A methionine sits amid the strands that form the binding site on the bacterial UPF0237 protein SSUBM407_0266, surrounded by small hydrophobic and hydroxyl-bearing side chains. The structures and binding effects described here are computed predictions, not laboratory measurements.

Target sequence: MKAIVTVVGKDKSGIVAGVATKIAELGLNIDDISQTVLDEYFTMMAVVSSDEKKDFTKLRAELEAYGQALNVKINIQSAAIFDAMHNL

Starting minibinder: SPLLTIDAVIAGYSPEDQKIIKALFAPFKKLPKHLVPGMEDIPGETDEELDARSARYFSILLRATGFFPPQ

Computed backbone of the complex, before any changes:
């Protein structure tokens, strides 16, 4: 499976390391990370993957809860959300 | 008709959200194309056409995250 993790929040020390650690704890590989800081805001996107089936509802809830603890917004979306663009 | 732009994608959001969303588009475009379904190289595509296609995929992801409520 392949997914995109999106992070948005006020810039503060340790966000990248914390999110990367959480992704690994959830059993996901990080295939790529890209980030930008604008003023006080941190933005990041990562492509993540796993050889195992994953419950996206559970993954999303766990990442959202972790984001709340860091005072940032975190979301995970299956890459399948883009499939609808190919079916028209 | 003109190609889709990031400015058109974000036009319906608050000014503060527009700044954040526009900043997020840069890391989205840097993601490896072969790893994002539907973002694979299209033979003959211009840079402007790729940017418009990227903006279209970004708008889908942006709405799916639920980070920014519509106005």
């Amino acid at each position: 499976m392949k997914a995109i993790v999106t992070v948005v929040g006020k810039d503060k020390s340790g966000i990248v390391a914390g999110v990367a650690t959480k992704i690994a704890e959830l059993g996901l590989n990080i295939d790529d990370i890209s980030q930008t800081v604008l003023d006080e805001y941190f933005t990041m996107m990562a492509v993540v993957s796993s050889d195992e089936k994953k419950d996206f509802t559970k993954l999303r809830a766990e990442l959202e809860a972790y984001g709340q603890a860091l005072n940032v917004k975190i979301n995970i979306q299956s890459a399948a959300i883009f499939d609808a663009m190919h079916n028209l | 008709s003109p190609l889709l732009t990031i400015d058109a994608v974000i036009a319906g959001y608050s000014p503060e959200d527009q700044k954040i969303i526009k900043a997020l588009f840069a890391p989205f475009k840097k993601l490896p194309k072969h790893l994002v379904p539907g973002m694979e190289d299209i033979p003959g595509e211009t840079d402007e056409e790729l940017d418009a296609r990227s903006a279209r995929y970004f708008s889908i992801l942006l709405r799916a995250t639920g980070f920014f409520p519509p106005q």

That methionine is target M45. The 71-residue binder covers it and its surroundings with helix 2, helix 3 and the loops that follow them, also reaching a target helix that carries I81, F82 and M85. Each design is made from and compared with the template, meaning the best design so far.

## Design 1: L24A

Binder L24, in helix 2, rests against target T6, V8, T43 and M45. Does predicted binding rise after L24A?

Result: No, it stays about flat, and the template is unchanged. Alanine reaches only target T43, so leucine's other contacts appear dispensable in this setting.

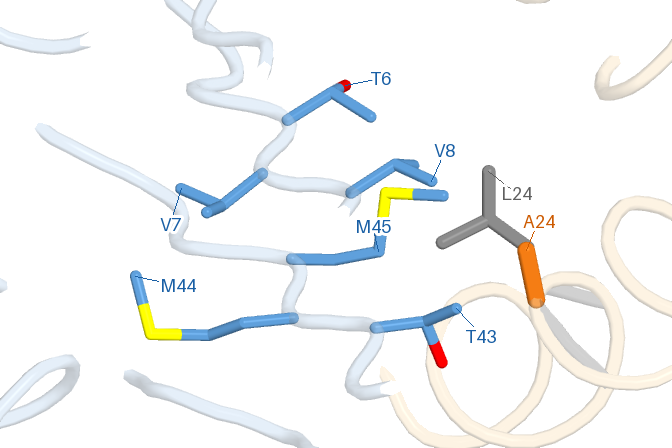
L24A near target T6, V8, T43 and M45, with the old side chain gray, the new one orange and target residues blue. Only one of the repeated predictions is pictured each time, with dashes for its possible hydrogen bonds; some don't hold up in repeat predictions, and the text doesn't count them.

## Design 2: A23I

Binder A23, in helix 2, touches target L38. In which direction does A23I push predicted binding?

Result: Upward, and A23I enters the template. Isoleucine reaches target T36, Y41 and T43 as well as L38, probably filling space that alanine leaves open. Elsewhere, the backbone of binder L35 gains a hydrogen bond to target K2, while binder E16 loses its bond to target Y41.

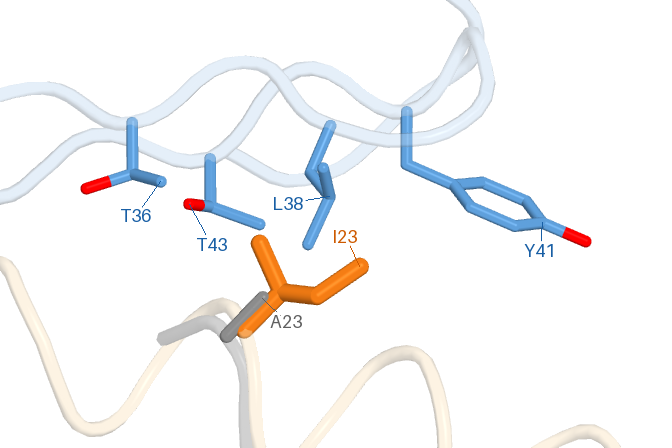
A23I beside target T36, L38, Y41 and T43.

## Design 3: P37Q/T65Y

Binder loop residue P37 grazes target K2, A79 and F82, and T65 in helix 3 meets target N75. What does P37Q/T65Y do to the modelled strength of the complex?

Result: It weakens it greatly, and the binder cannot be placed reliably. Lost proline rigidity or crowding by tyrosine could be responsible.

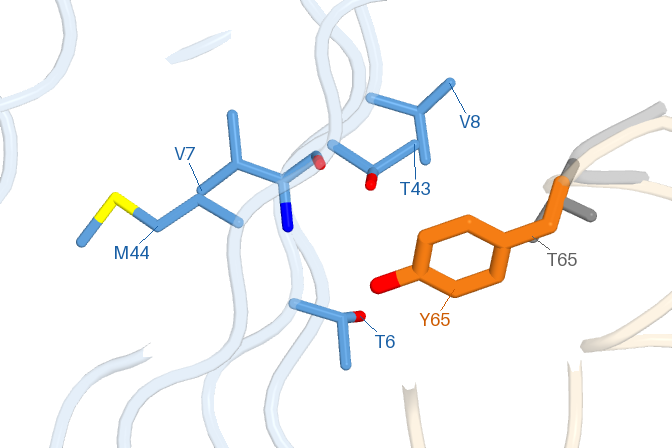
T65Y near target T6, V8 and T43, with the old binder overlaid on the new pose.

## Design 4: L24Q

Binder L24 still lies against target T6, V8, T43 and M45. Could you say whether L24Q improves predicted affinity?

Result: No, it drops sharply, and no dependable binding arrangement emerges. Since alanine is tolerated in the starting binder, burying a polar amide is a likelier cause than losing leucine's contacts.

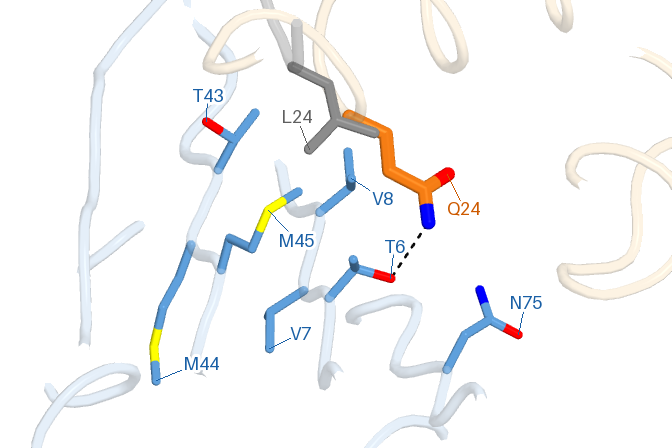
L24Q among target T6, V8, T43, M45 and N75.

## Design 5: F67W/F68Y

In the binder's last loop, F67 contacts target T6, V8, K73, I74 and N75, its backbone hydrogen-bonding to K73. Binder F68 touches target V8. What is the net effect of F67W/F68Y on computed binding?

Result: A large net loss. Tryptophan gives up target T6, I74 and the hydrogen bond, and tyrosine makes no lasting contact. The larger rings may fit poorly, though their effects cannot be separated.

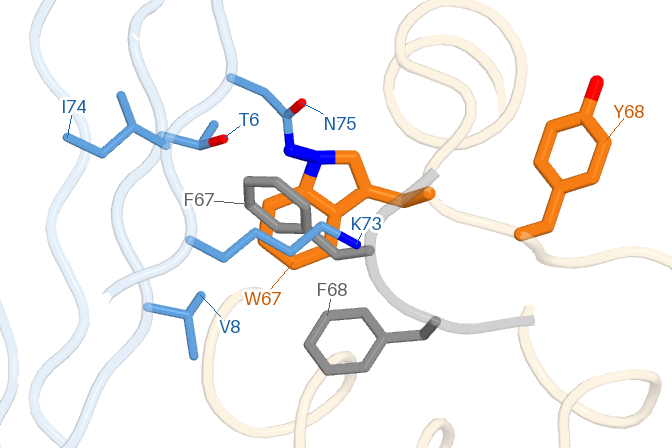
F67W/F68Y beside target T6, V8, K73, I74 and N75.

## Design 6: I20V/L24V

In binder helix 2, I20 leans on target Y41, and L24 on target T6, V8, T43 and M45. Is binding expected to rise after I20V/L24V?

Result: No, it falls steeply, leaving the binder's position uncertain. Valine is shorter than either original and less favorable in a helix, so the pair may disturb both packing and helix 2 itself.

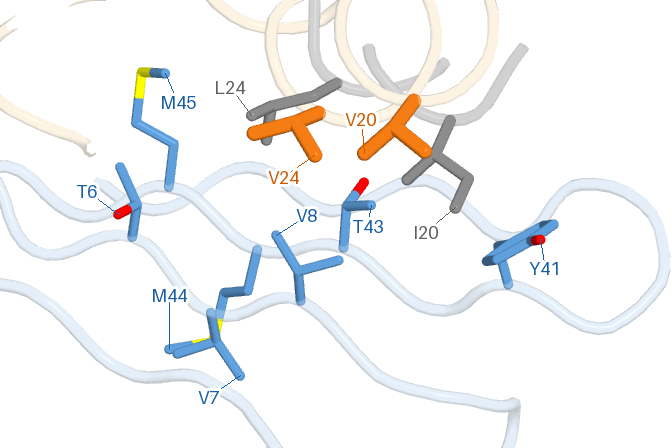
I20V/L24V with target T6, V8, Y41, T43 and M45.

## Design 7: L24K/F67W

Binder L24 and F67 share target T6 and V8, approaching from helix 2 and the last loop. Which way does L24K/F67W push modelled binding?

Result: Far downward, with no trustworthy placement. A buried lysine charge is a plausible cause, but tryptophan may contribute too.

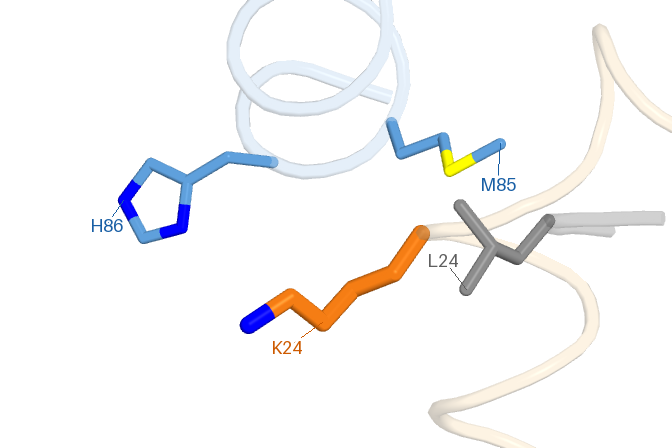
L24K near target M85 and H86, with the old binder superimposed on the new pose.

## Design 8: I20V/A64S

Binder I20 touches target Y41, while A64 in helix 3 contacts target Q77 and hydrogen-bonds to it through the backbone. What does I20V/A64S do to the complex's predicted strength?

Result: Nothing notable, so the template stands. Both positions keep their partners, although the hydrogen bond disappears. Tolerance of I20V here suggests that the loss in design 6 stems from L24V or from the combination.

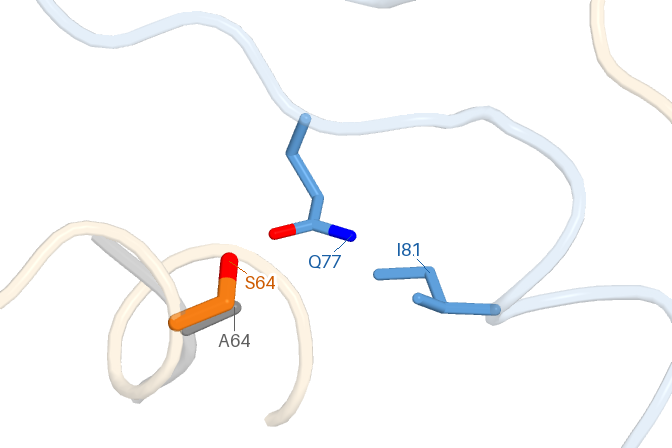
A64S beside target Q77 and I81.

## Design 9: L24M

Binder L24 covers target T6, V8, T43 and M45. Can you tell whether L24M improves computed affinity?

Result: No, it is about steady, and leucine stays. Methionine keeps target V8, T43 and M45, probably because a flexible, nonpolar chain can occupy much the same space.

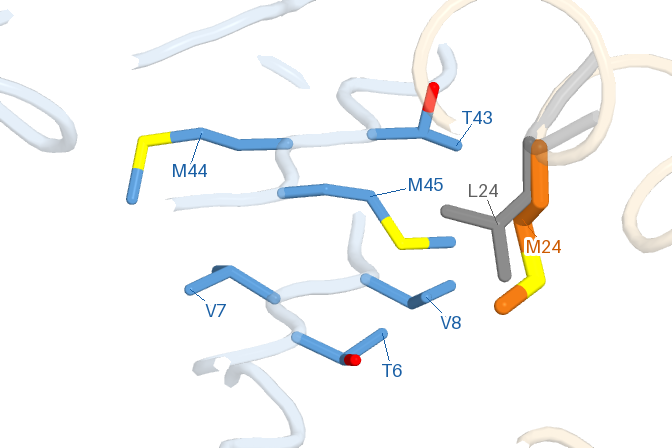
L24M among target T6, V8, T43 and M45.

## Design 10: F28R/I60S

Binder F28, in helix 2, sits on target M45, and I60, in helix 3, meets target I81, F82 and M85. What net effect on binding is predicted for F28R/I60S?

Result: A heavy net loss, without a well-defined complex. Arginine brings charge to a nonpolar patch and serine removes hydrophobic bulk, so either could be responsible.

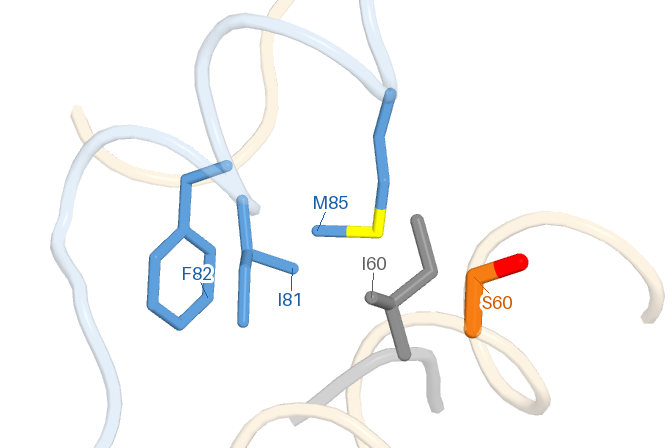
I60S facing target I81, F82 and M85.

## Design 11: K33R/V36I

In the loop between binder helices 2 and 3, K33 has no regular target partner, and V36 touches target F82. Does modelled binding rise after K33R/V36I?

Result: Yes, it rises, and both mutations join A23I in the template. Isoleucine keeps target F82, arginine still has no steady partner, and binder L35 loses its hydrogen bond to target K2. Fuller packing on F82 is conceivable, but the contacts do not explain the gain, and neither mutation can be credited alone.

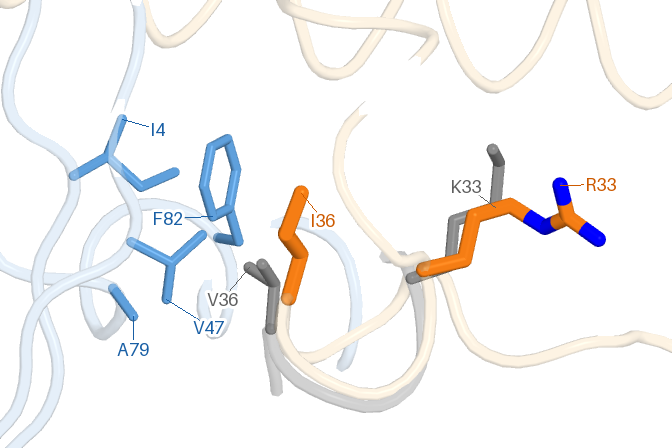
K33R/V36I with target I4, V47, A79 and F82.

## Design 12: L61F

Binder L61, in helix 3, contacts target M45, Q77 and F82. In which direction does L61F move computed binding?

Result: Downward. Phenylalanine keeps those partners and adds target I4, but binder I23 loses target T36 and T43, and binder P27 loses target Q35. The ring may nudge helix 2 out of place, outweighing contacts gained elsewhere.

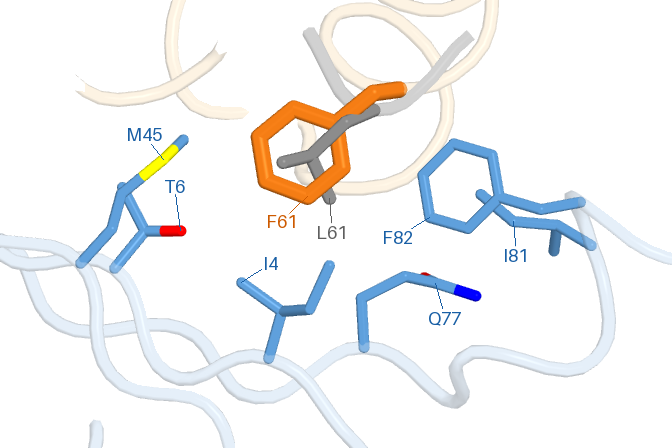
L61F among target I4, M45, Q77 and F82.

## Design 13: G38T

Binder G38 lies in the loop before helix 3 and has no persistent target contact. What does G38T do to the expected strength of the complex?

Result: It weakens it severely, and the binder has no reliable position. Glycine permits backbone angles that threonine resists, and this loop may need them.

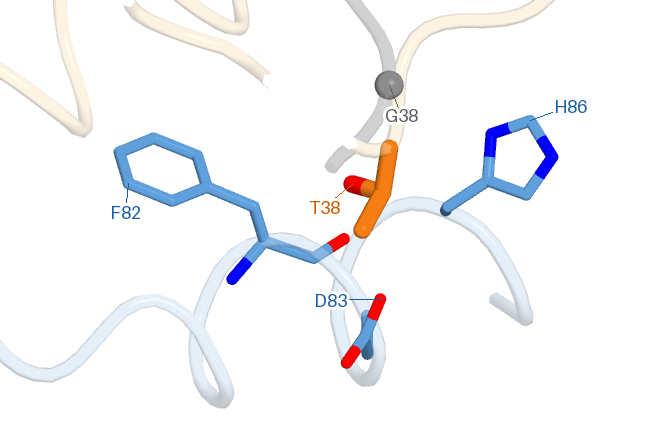
G38T near target F82, D83 and H86.

## Design 14: L61K

Binder L61 nestles among target M45, Q77 and F82. Could you say whether L61K improves modelled affinity?

Result: No, it drops a long way, and the bound arrangement becomes uncertain. Lysine would probably bury a charge among largely nonpolar neighbors, a harsher mismatch than phenylalanine's extra bulk.

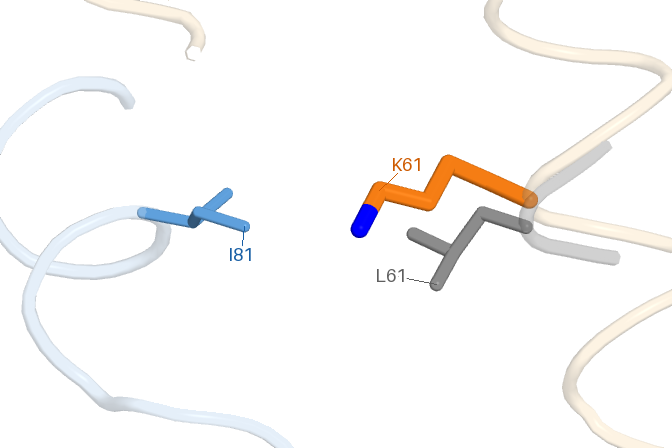
L61K near target I81, with the old binder overlaid on the new pose.

## Design 15: G38S

Binder loop residue G38, which lacks a steady target partner, now becomes serine. What is the net effect of G38S on predicted binding?

Result: A large net loss. Serine finds no lasting partner either, while binder F68 leaves target V8 and binder E16 regains its hydrogen bond to target Y41. These shifts explain little, but the similar outcomes for serine and threonine suggest a backbone need for glycine.

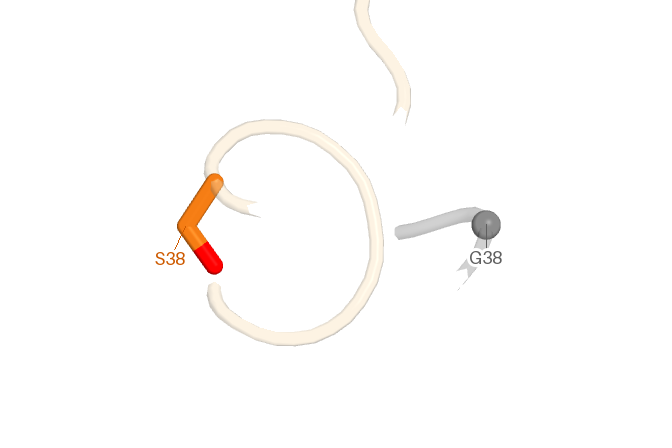
G38S with the old binder laid over the new pose and no target residue near enough to draw.

## Design 16: F28W/L31K

Binder F28 touches target M45, and L31, just past helix 2, covers target M45 and V47. Does computed binding rise after F28W/L31K?

Result: No, it falls sharply. Tryptophan adds target I4 and F82, lysine only brushes target D32, and binder P27 loses target Q35, T36 and T43. Lost hydrophobic cover, displacement by the larger ring, or both may be at work.

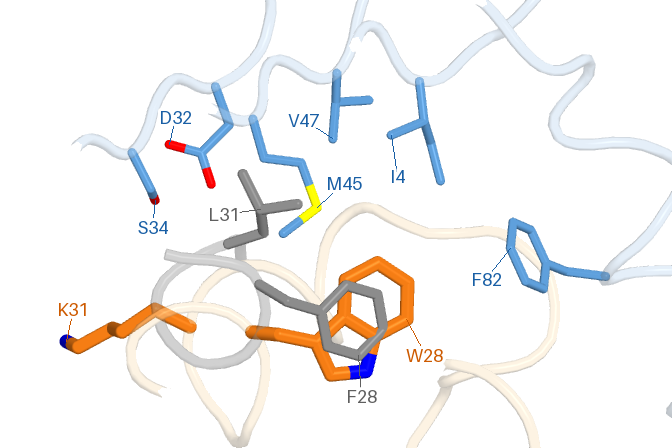
F28W/L31K with target I4, D32, M45, V47 and F82.

## Design 17: F67Y

Binder F67 lies among target T6, V8, K73, I74 and N75, with a backbone hydrogen bond to K73. Which way does F67Y push predicted binding?

Result: Steeply downward. Tyrosine keeps those neighbors and hydrogen-bonds to the backbone of target T6, I74 and N75, but the K73 bond is lost, and binder I36 leaves target F82. The new bonds may not repay the cost of stripping water from the hydroxyl and making room for it.

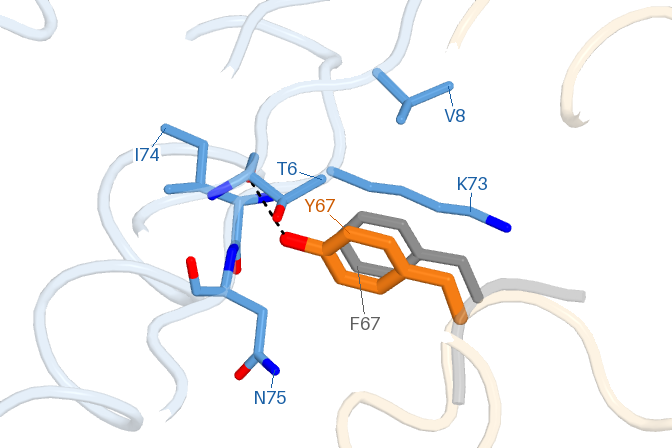
F67Y among target T6, V8, K73, I74 and N75.

## Design 18: P27T

Binder P27, in helix 2, lies across target S34, Q35, T36, T43 and M45. What does P27T do to the computed strength of the complex?

Result: It strengthens it, and P27T is carried forward. Threonine hydrogen-bonds to target T36 and T43 and to the T36 backbone, while touching S34, Q35, M44 and M45. Binder K30 also gains hydrogen bonds to target T36 and the Q35 backbone. A small hydroxyl-bearing residue likely suits this polar patch, where proline cannot donate a hydrogen bond.

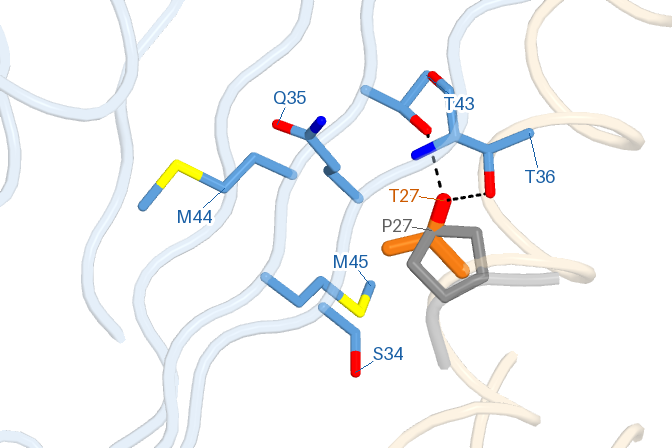
P27T beside target S34, Q35, T36, T43, M44 and M45.

## Design 19: L31N

Binder loop residue L31 rests on target S34, M45 and V47. Can you tell whether L31N improves predicted affinity?

Result: No, it drops. Asparagine only skims target D32 and S34, and is apparently too polar to replace leucine over M45 and V47.

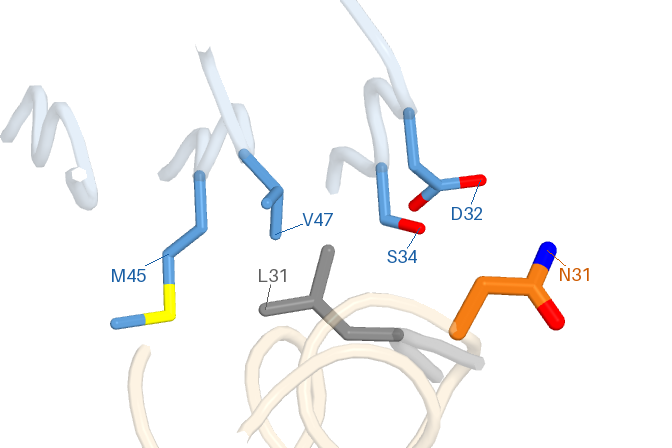
L31N near target D32, S34, M45 and V47.

## What this target wants

The best overall is design 18, which carries A23I/P27T/K33R/V36I and ranks far above the start in predicted binding.

Final sequence: SPLLTIDAVIAGYSPEDQKIIKILFATFKKLPRHLIPGMEDIPGETDEELDARSARYFSILLRATGFFPPQ

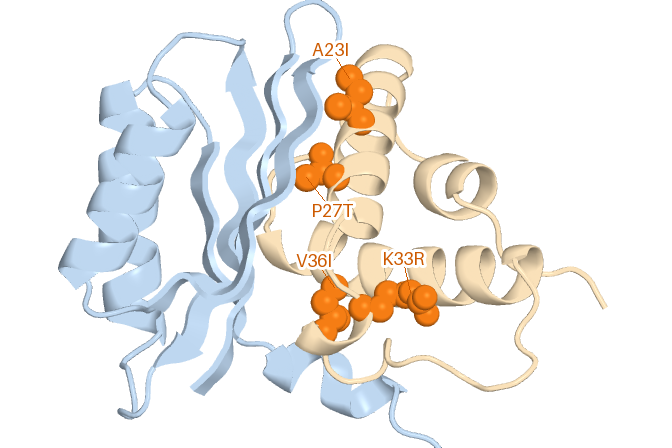
The whole final complex, with the target pale blue, the binder pale orange and side chains that differ from the start as orange spheres.

The predictions favor nonpolar cover over target M45 and its neighbors, supplied by binder L24, F28, L31 and L61. Position 24 also accepts methionine and, in the starting binder, alanine, while position 61 does better with leucine than phenylalanine. Beside this core, they favor isoleucine at binder position 23, against target L38 and Y41, and threonine at 27, hydrogen-bonded to target T36 and T43.

Around the edges, the favored binder keeps phenylalanine at 67 against the target strands, I36 and I60 against the target helix, and glycine at 38 despite its lack of steady contacts. R33 and I36 are supported only as a pair.

The predictions argue against glutamine at binder position 24, asparagine at 31, lysine at 61, tyrosine at 67, and serine or threonine at 38. Extra contacts alone are no guarantee: added bulk and polar groups appear to help only where the target has room and matching chemistry.